Client: The site on this DUF4160 domain-containing protein, from the Bacteroidota/Chlorobiota group, mixes exposed aromatic rings with acidic and basic side chains. How does a nanobody cover the rings while satisfying the charges?

The target sequence is: MPTVFEILGYRFFFYSNESNEPIHVHVEKGDAEAKIWMNPILEQYAYGFKSRERKEIIKLAKENSDKIIKSWNEHFKK

The starting nanobody is: QVQLQESGGGLVQAGGSLRLSCTVSGRTASIKSMGWFRQAAGKGREFVAAMNTIDGRTYHTDSVKGRFTISKDSAKNTMYLQMNSLKPEDTAVYYCAHSRHYELQYMDQDDLNWGQGTQVTVSS

Folding the sequences together gives this model.
């Protein structure tokens, strides 16, 4: 499951076989995991994250959207 | 750490039903998703059904939708695959799998934790 980047203890990554889904990113920290759609940027789920962390994750996804989209296209050849 | 034991496979006529069981033991708190995969002779292992064990959301591959149902009995630490309206093309070894991630259906199969498999044979 390829890492896109890691910041503030959040690992932003893709599952290996998601090429048929709309562009999104997974975020993990410890046992917590979130799934964030990228177009538009929306939380699908966020298990184990606190409210502050969920807001921070969305902010980081927005700030790094160009990198996430570029990495998605590179990993899934889109 | 975590042990999986499948049961319930066997020989069945086309149109028949079987229920597969996967009993989980050990450190089950780490499990976030579970699922069933199958491997027909001479083919790769393919996804059948998955469950997010935390919220109970389920996913089924298109060829089994409406026929197969994944479910869980949390008191027994057992996941089931109810297989109805079986077809000869459902013949395969069925594997239980688990993961610490929530969507094991999209994971590399080498990153999953596998059971031993149970044979299902559907005769015409």
């Amino acid at each position: 499951m390829p890492t896109v980047f890691e910041i503030l203890g959040y690992r932003f990554f893709f599952y290996s076989n998601e090429s048929n889904e709309p562009i999104h990113v997974h975020v993990e920290k410890g046992d917590a995991e979130a799934k964030i759609w990228m177009n538009p940027i929306l939380e699908q789920y966020a298990y184990g994250f606190k409210s502050r962390e969920r807001k921070e994750i969305i902010k980081l996804a927005k700030e790094n959207s160009d990198k996430i989209i570029k990495s998605w296209n590179e990993h899934f050849k889109k | 750490q975590v042990q999986l034991q499948e049961s319930g496979g066997g020989l069945v006529q086309a149109g028949g039903s079987l229920r597969l069981s996967c009993t989980v033991s050990g450190r089950t708190a780490s499990i976030k998703s579970m699922g069933w995969f199958r491997q027909a002779a001479g083919k790769g292992r393919e996804f059948v059904a998955a469950m997010n064990t935390i919220d109970g959301r389920t996913y089924h591959t298109d060829s089994v939708k409406g026929r197969f149902t994944i479910s869980k009995d949390s008191a027994k630490n057992t996941m089931y695959l109810q297989m109805n309206s079986l077809k000869p093309e459902d013949t395969a070894v069925y594997y239980c799998a688990h993961s610490r991630h929530y969507e094991l259906q999209y994971m590399d199969q080498d990153d999953l934790n596998w059971g031993q498999g149970t044979q299902v044979t559907v005769s015409s």

Consultant: It begins mostly with CDR3. Binder H101, Y102, E103, Y106 and M107 all contact target Y15, while binder D55, in CDR2, hydrogen-bonds to target Y47. Numbering runs sequentially along each chain, without an antibody scheme. All structures and binding changes here are computed, not measured in the lab.

Client: Is the H101D+E103D variant a stronger or weaker binder than the start?

Consultant: A far weaker one, by prediction, with no reliable pose. Binder H101 lies against target M1, F13 and Y15 and hydrogen-bonds to E28, while binder E103 forms a salt bridge with target K35. One aspartate probably brings unwelcome charge toward E28, and the other may fall short of K35. The start remains the current lead.

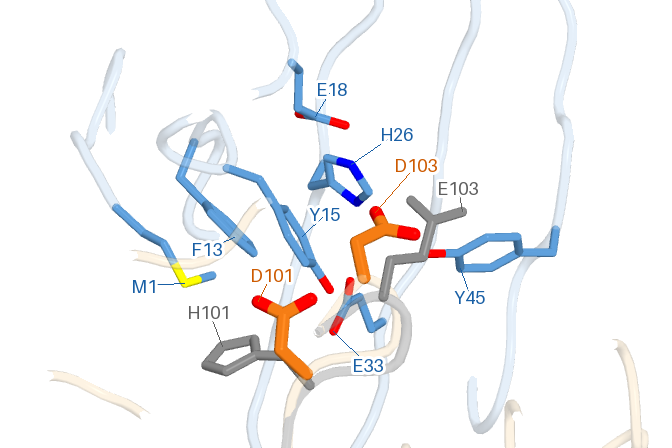
H101D+E103D laid onto the earlier pose near target F13, Y15 and Y45, with old side chains gray, new ones orange and target residues blue. The close-ups each come from a single predicted structure, whose polar contacts are dashed; only those that persist from model to model count as bonds in the text.

Client: Would you estimate that I54Q improves, impairs or maintains binding?

Consultant: It likely improves it. In CDR2, isoleucine makes no lasting target contact, whereas glutamine rests against target Y47. Its longer reach plausibly adds coverage of that ring while keeping a polar end suited to solvent. This variant becomes the current lead.

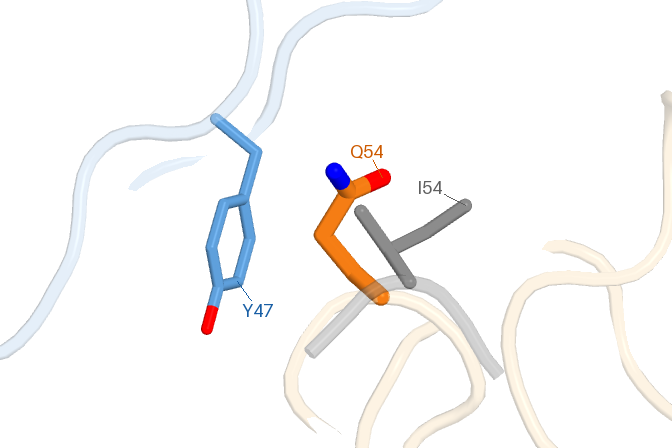
I54Q beside target Y47.

Client: Does R57S+Y106I improve binding?

Consultant: No, predicted binding is much worse, and the pose becomes uncertain. Binder R57, in CDR2, only grazes target Q44. Binder Y106 lies along target Y15, N17, E18 and E21, and pairs its backbone with S16 and N17. Branched isoleucine may fit that loop poorly, though the two substitutions aren't separated.

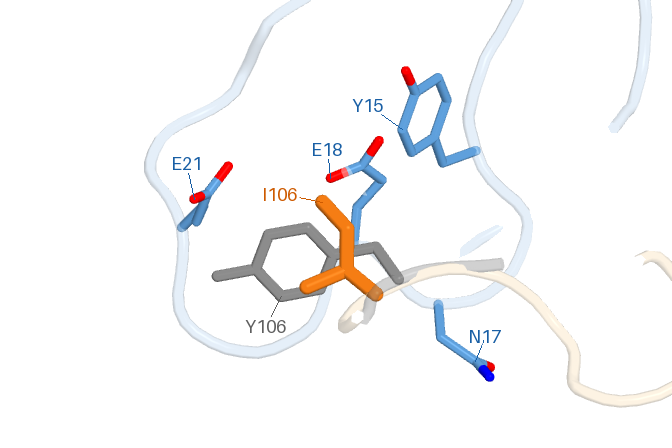
Y106I with target Y15, N17, E18 and E21.

Client: If E103K+M107R were made, would it lose grip?

Consultant: Yes, its predicted grip loosens greatly, leaving no dependable pose. Lysine puts a positive charge where binder E103 pairs with target K35. Arginine adds another where binder M107 covers target M1 and Y15. Either mismatch could be responsible.

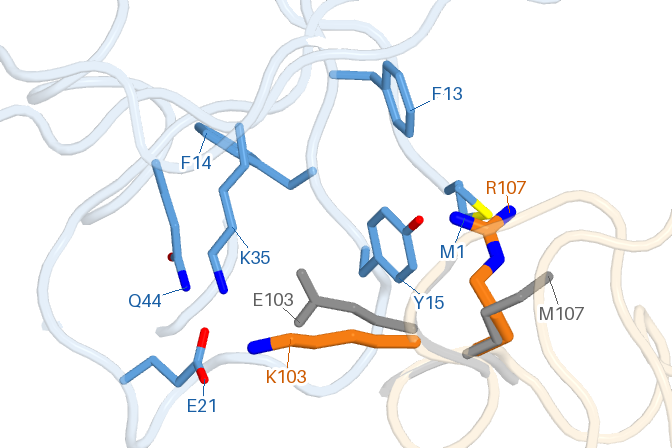
E103K+M107R laid onto the earlier pose near target M1, Y15 and K35.

Client: How does binding shift, if at all, with Y106F?

Consultant: It doesn't appreciably shift in the prediction. Phenylalanine gives up the hydrogen bond to target E21 but still contacts Y15 and E21, adds S19 and keeps backbone pairing with N17. The tyrosine hydroxyl therefore seems dispensable. The I54Q design stays the current lead.

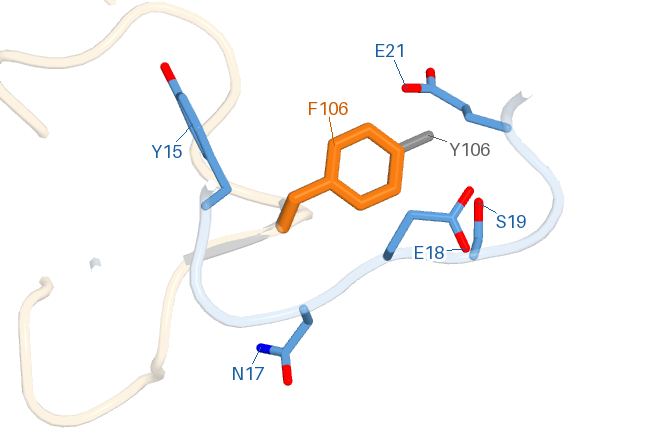
Y106F among target Y15, N17, S19 and E21.

Client: Does E103S+M107L weaken or strengthen the association?

Consultant: It is predicted to weaken it sharply, and no convincing pose emerges. Serine cannot reproduce binder E103's salt bridge to target K35 and may not reach its hydrogen-bond partner, Y45. Leucine stays hydrophobic, but could fit target M1 and Y15 less well than flexible methionine.

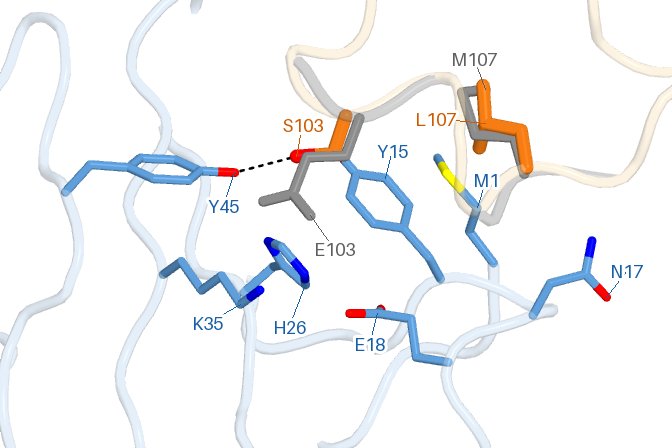
E103S+M107L near target M1, Y15, K35 and Y45.

Client: Which better describes Y102M+E103Y, stronger or weaker than the current lead?

Consultant: Much weaker, as modelled, without a trustworthy pose. Binder Y102 sits against target E33, Y45 and Y47, and its backbone hydrogen-bonds to Y15. Methionine removes that flat ring, while tyrosine at 103 replaces target K35's charge partner with something bulky and neutral. Both changes could matter.

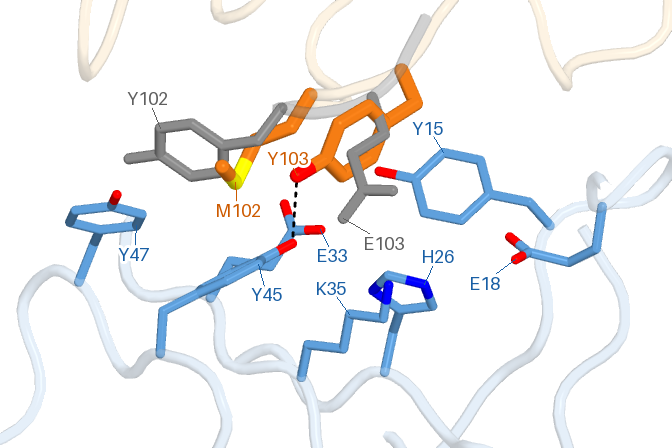
Y102M+E103Y with target E33, K35, Y45 and Y47.

Client: What is your estimate for Y106Q+M107G?

Consultant: It likely impairs binding severely, and the binder's placement is unresolved. Glutamine offers less surface to the target's Y15–E21 loop than tyrosine does. Glycine removes the side chain covering target M1 and Y15, and may also make CDR3 too flexible.

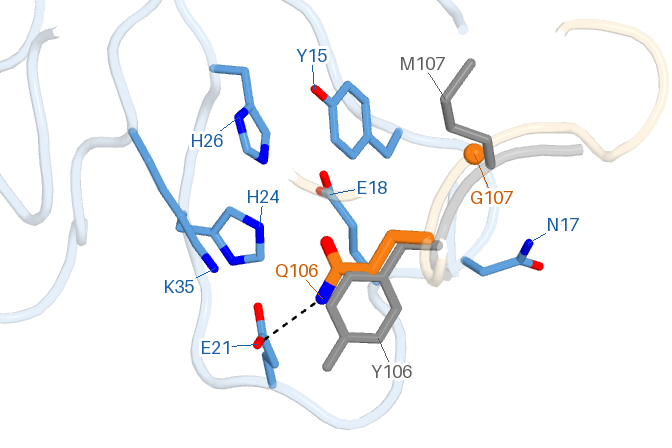
Y106Q+M107G near target Y15, N17 and E21.

Client: Does I31V+Y106R improve binding?

Consultant: Yes, according to the prediction. Binder position 31, in CDR1, makes no persistent contact with either side chain. Arginine at 106 keeps tyrosine's contact with target Y15 and backbone pairing with S16 and N17. It also turns the hydrogen bond with E21 into a salt bridge and hydrogen-bonds to H24 and H26. That network plausibly outweighs having target K35's like charge nearby, though arginine's effect isn't isolated. Both substitutions enter the current lead.

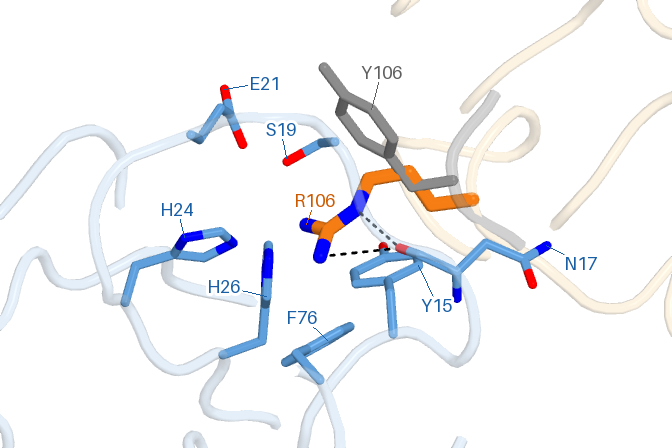
Y106R with target Y15, N17, E21, H24 and H26.

Client: Would R57E+H101Y lose grip on the target?

Consultant: No, its grip is expected to tighten. Binder R57 only brushes target Q44 and Y45, and glutamate makes no stable contact. In the current lead, binder H101 touches target M1 and Y15 and hydrogen-bonds to E28. Tyrosine keeps those interactions and also presses against F13 and E28. A larger ring with a polar tip seems to suit this patch, although R57E may contribute. Both are carried forward.

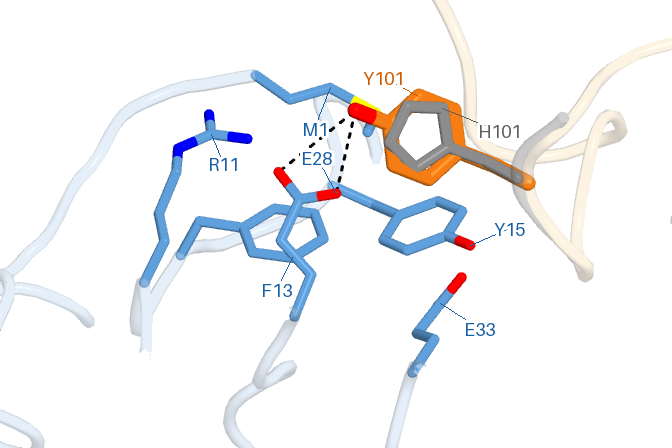
H101Y against target M1, F13, Y15 and E28.

Client: Can you tell me how binding shifts with Q54L+Y102G?

Consultant: It shifts steeply downward in the prediction, with no settled pose. Binder Q54 and Y102 both lean on target Y47. Leucine might preserve some of that contact, but glycine leaves nothing to cover target E33, Y45 and Y47, making it the likelier culprit.

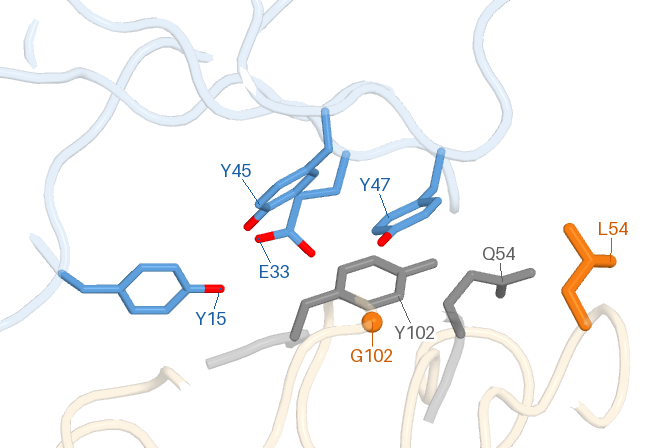
Q54L+Y102G near target E33, Y45 and Y47.

Client: Does Y101F+Y102K strengthen the association or weaken it?

Consultant: It weakens the predicted association greatly. Binder F101 keeps tyrosine's packing but loses the hydrogen bond to target E28. Binder K102 still touches target Y45 and Y47 and gains a backbone hydrogen bond involving E33, yet a thin chain may be a poor replacement for a ring. The surviving contacts don't fully explain so large a drop.

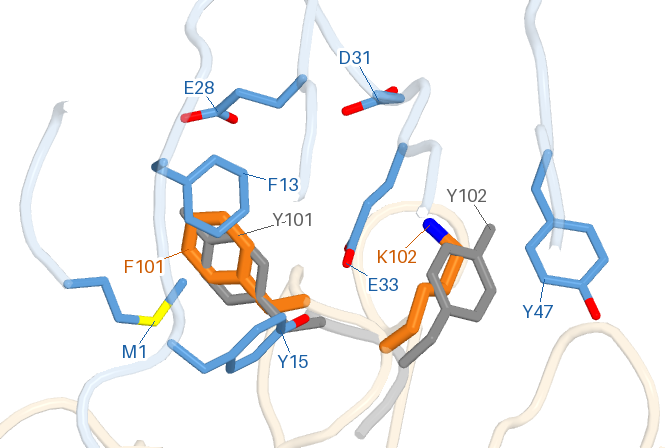
Y101F+Y102K with target F13, E28, E33 and Y47.

Client: Is D55R+Y102R a stronger binder or a weaker one?

Consultant: A far weaker one, by prediction. Binder R55 contacts and hydrogen-bonds to target Y47, as aspartate does. Binder R102 keeps tyrosine's partners and adds a salt bridge to target E33, as does binder K32. However, binder E103 loses its bonds to target K35 and Y45. The new charge pairs apparently fail to compensate for that disturbance.

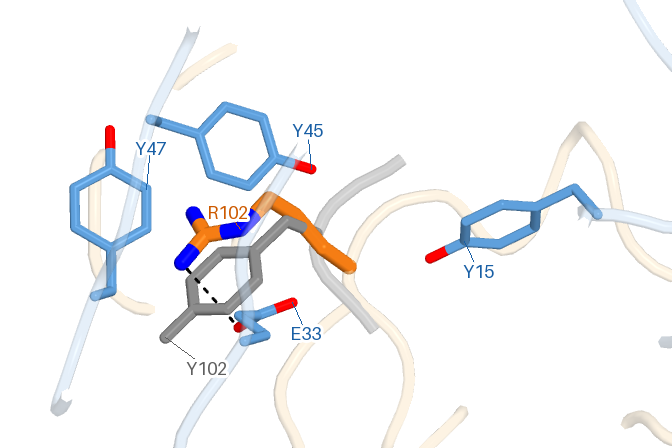
Y102R with target Y15, E33, Y45 and Y47.

Client: Do you expect Y101F+E103I to improve, impair or maintain binding?

Consultant: It likely impairs it badly. Binder F101 stays on target M1, F13 and Y15 but loses E28. Binder I103 keeps contact with Y15 but loses glutamate's bonds to K35 and Y45. Binder Y102 also parts from target Y45, and binder R106 from H26. Hydrophobic contact seems unable to replace these polar anchors.

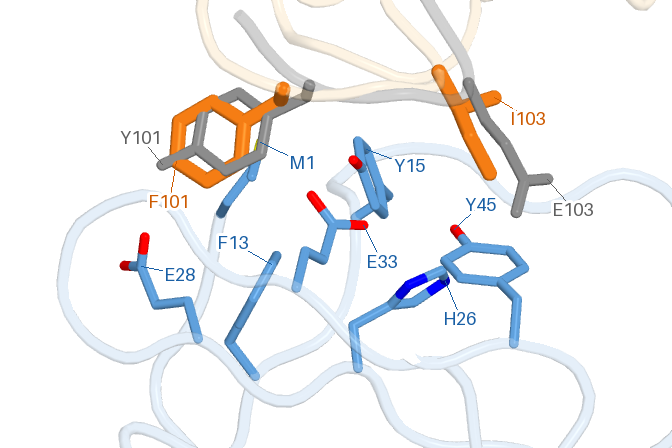
Y101F+E103I near target F13, Y15, E28 and Y45.

Client: Does E103R alone improve binding?

Consultant: No, it makes predicted binding much worse. Glutamate sits near the like-charged target E21, and arginine does form a salt bridge there. But it now faces target K35 with the same charge and loses the hydrogen bond to Y45. Meanwhile binder R106 loses its bonds to target E21 and H24, suggesting that the two arginines compete. This single substitution shows that the predictions prefer glutamate here, despite its acidic neighbor.

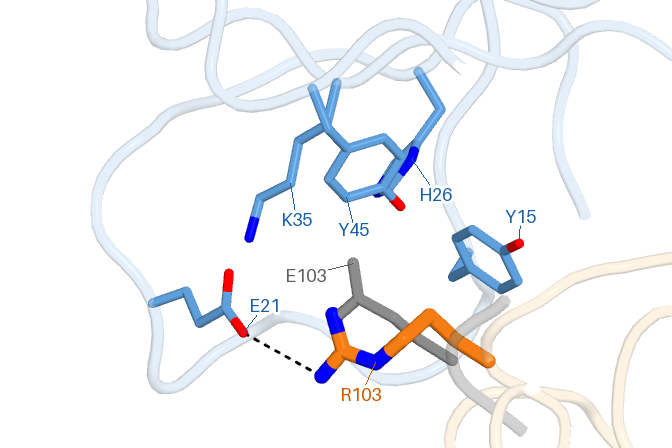
E103R among target Y15, E21, K35 and Y45.

Client: Would the R100I+Y102F variant lose grip?

Consultant: Yes, its modelled grip loosens. In CDR3, binder R100 forms a salt bridge with target E28, whereas isoleucine makes no sustained contact. Binder F102 retains tyrosine's contacts with target E33, Y45 and Y47 and its backbone bond to Y15. The missing salt bridge is the more evident explanation, though the lost hydroxyl could matter too.

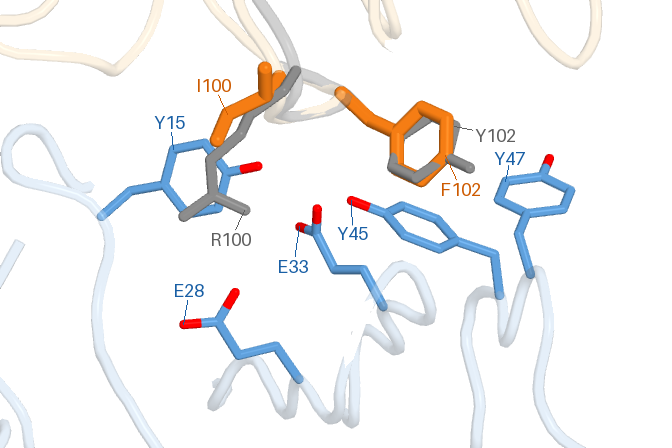
R100I+Y102F with target E28, E33, Y45 and Y47.

Client: Which way, if any, does binding shift with E103D+R106D?

Consultant: Far downward, as computed, and no pose is credible. Aspartate at 103 keeps the charge but shortens the reach toward target K35 and Y45. At 106 it replaces target E21's positive partner with a negative one, probably too short to reach H24 and H26.

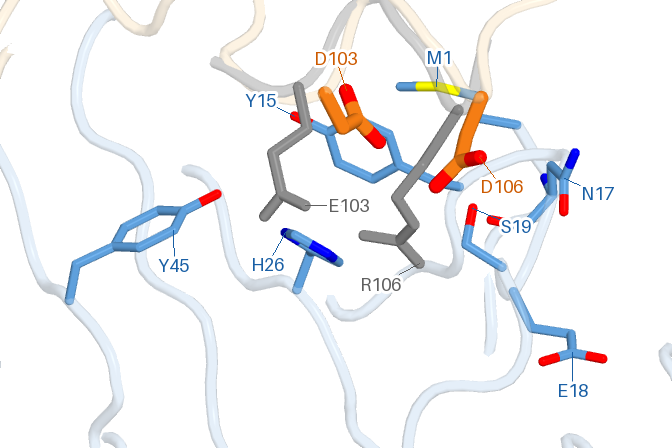
E103D+R106D laid onto the earlier pose near target Y15, N17, H26 and Y45.

Client: Does N52G+Y101G weaken or strengthen the association?

Consultant: It is expected to weaken it drastically, with no well-defined pose. Binder N52, in CDR2, only skims target Y47, whereas binder Y101 covers target M1, F13, Y15 and E28. Losing that ring probably matters more, though either glycine could loosen its loop.

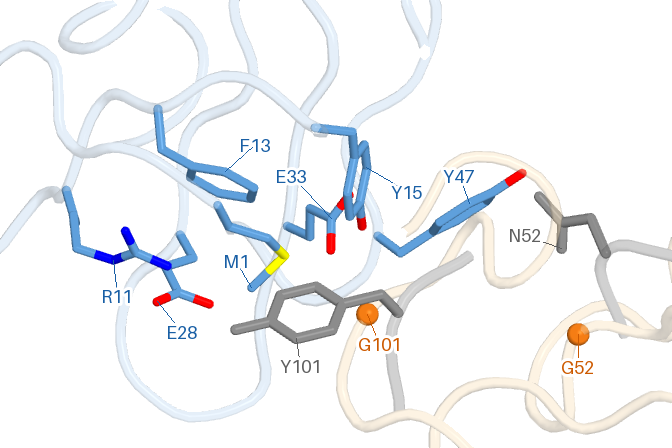
N52G+Y101G near target M1, F13, Y15, E28 and Y47.

Client: Which better describes Y101I+R106D, stronger or weaker?

Consultant: Far weaker in the prediction, which yields no reliable pose. Isoleucine has neither binder Y101's broad face nor its hydroxyl for target E28. Aspartate gives up binder R106's side-chain network and probably repels target E21. Their separate costs are unknown.

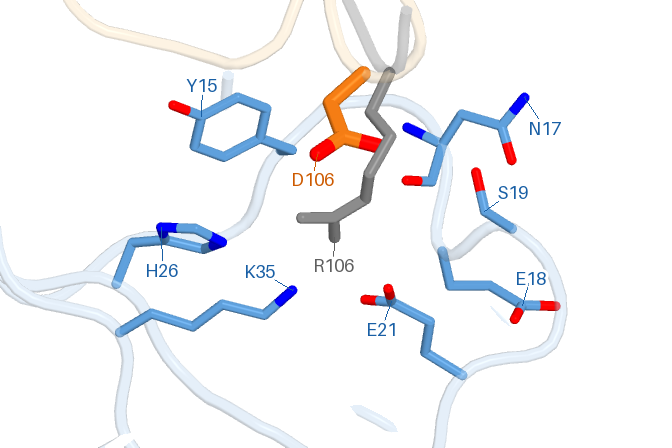
R106D laid onto the earlier pose near target Y15, E21, H26 and K35.

Client: Which design is best overall?

Consultant: The one carrying I31V+I54Q+R57E+H101Y+Y106R. It is predicted to bind far better than the start, with a confidently modelled interface.

Its sequence is: QVQLQESGGGLVQAGGSLRLSCTVSGRTASVKSMGWFRQAAGKGREFVAAMNTQDGETYHTDSVKGRFTISKDSAKNTMYLQMNSLKPEDTAVYYCAHSRYYELQRMDQDDLNWGQGTQVTVSS

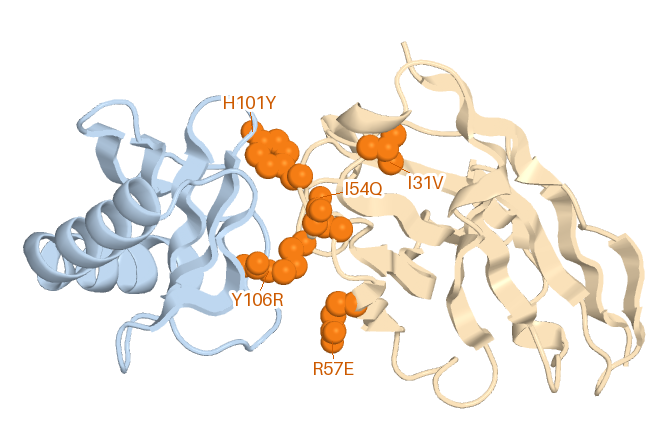
The whole final complex, with the target pale blue, the binder pale orange and side chains that differ from the start as orange spheres.

Client: So what does this target want from a binder?

Consultant: The predictions favor a CDR3 that surrounds target Y15 and matches each charge locally. Binder position 101 suits tyrosine, covering target M1 and F13 and hydrogen-bonding to E28, which binder R100 also engages. Position 102 appears to want an aromatic ring against target Y45 and Y47. Position 103 favors glutamate, reaching target K35 and Y45. Position 106 accommodates tyrosine or phenylalanine, but the best design uses arginine to link target E21, H24 and H26 while its backbone pairs with S16 and N17. Binder M107 covers target M1 and Y15, and in CDR2, Q54 and D55 meet target Y47.

The predictions discourage a positive charge at 103 most directly. From paired substitutions, they also argue against shortening or neutralizing that glutamate, placing acids at 101 or 106, removing the rings at 101 and 102, and dropping R100 or M107. A new salt bridge appears worthwhile only when the neighboring ones survive.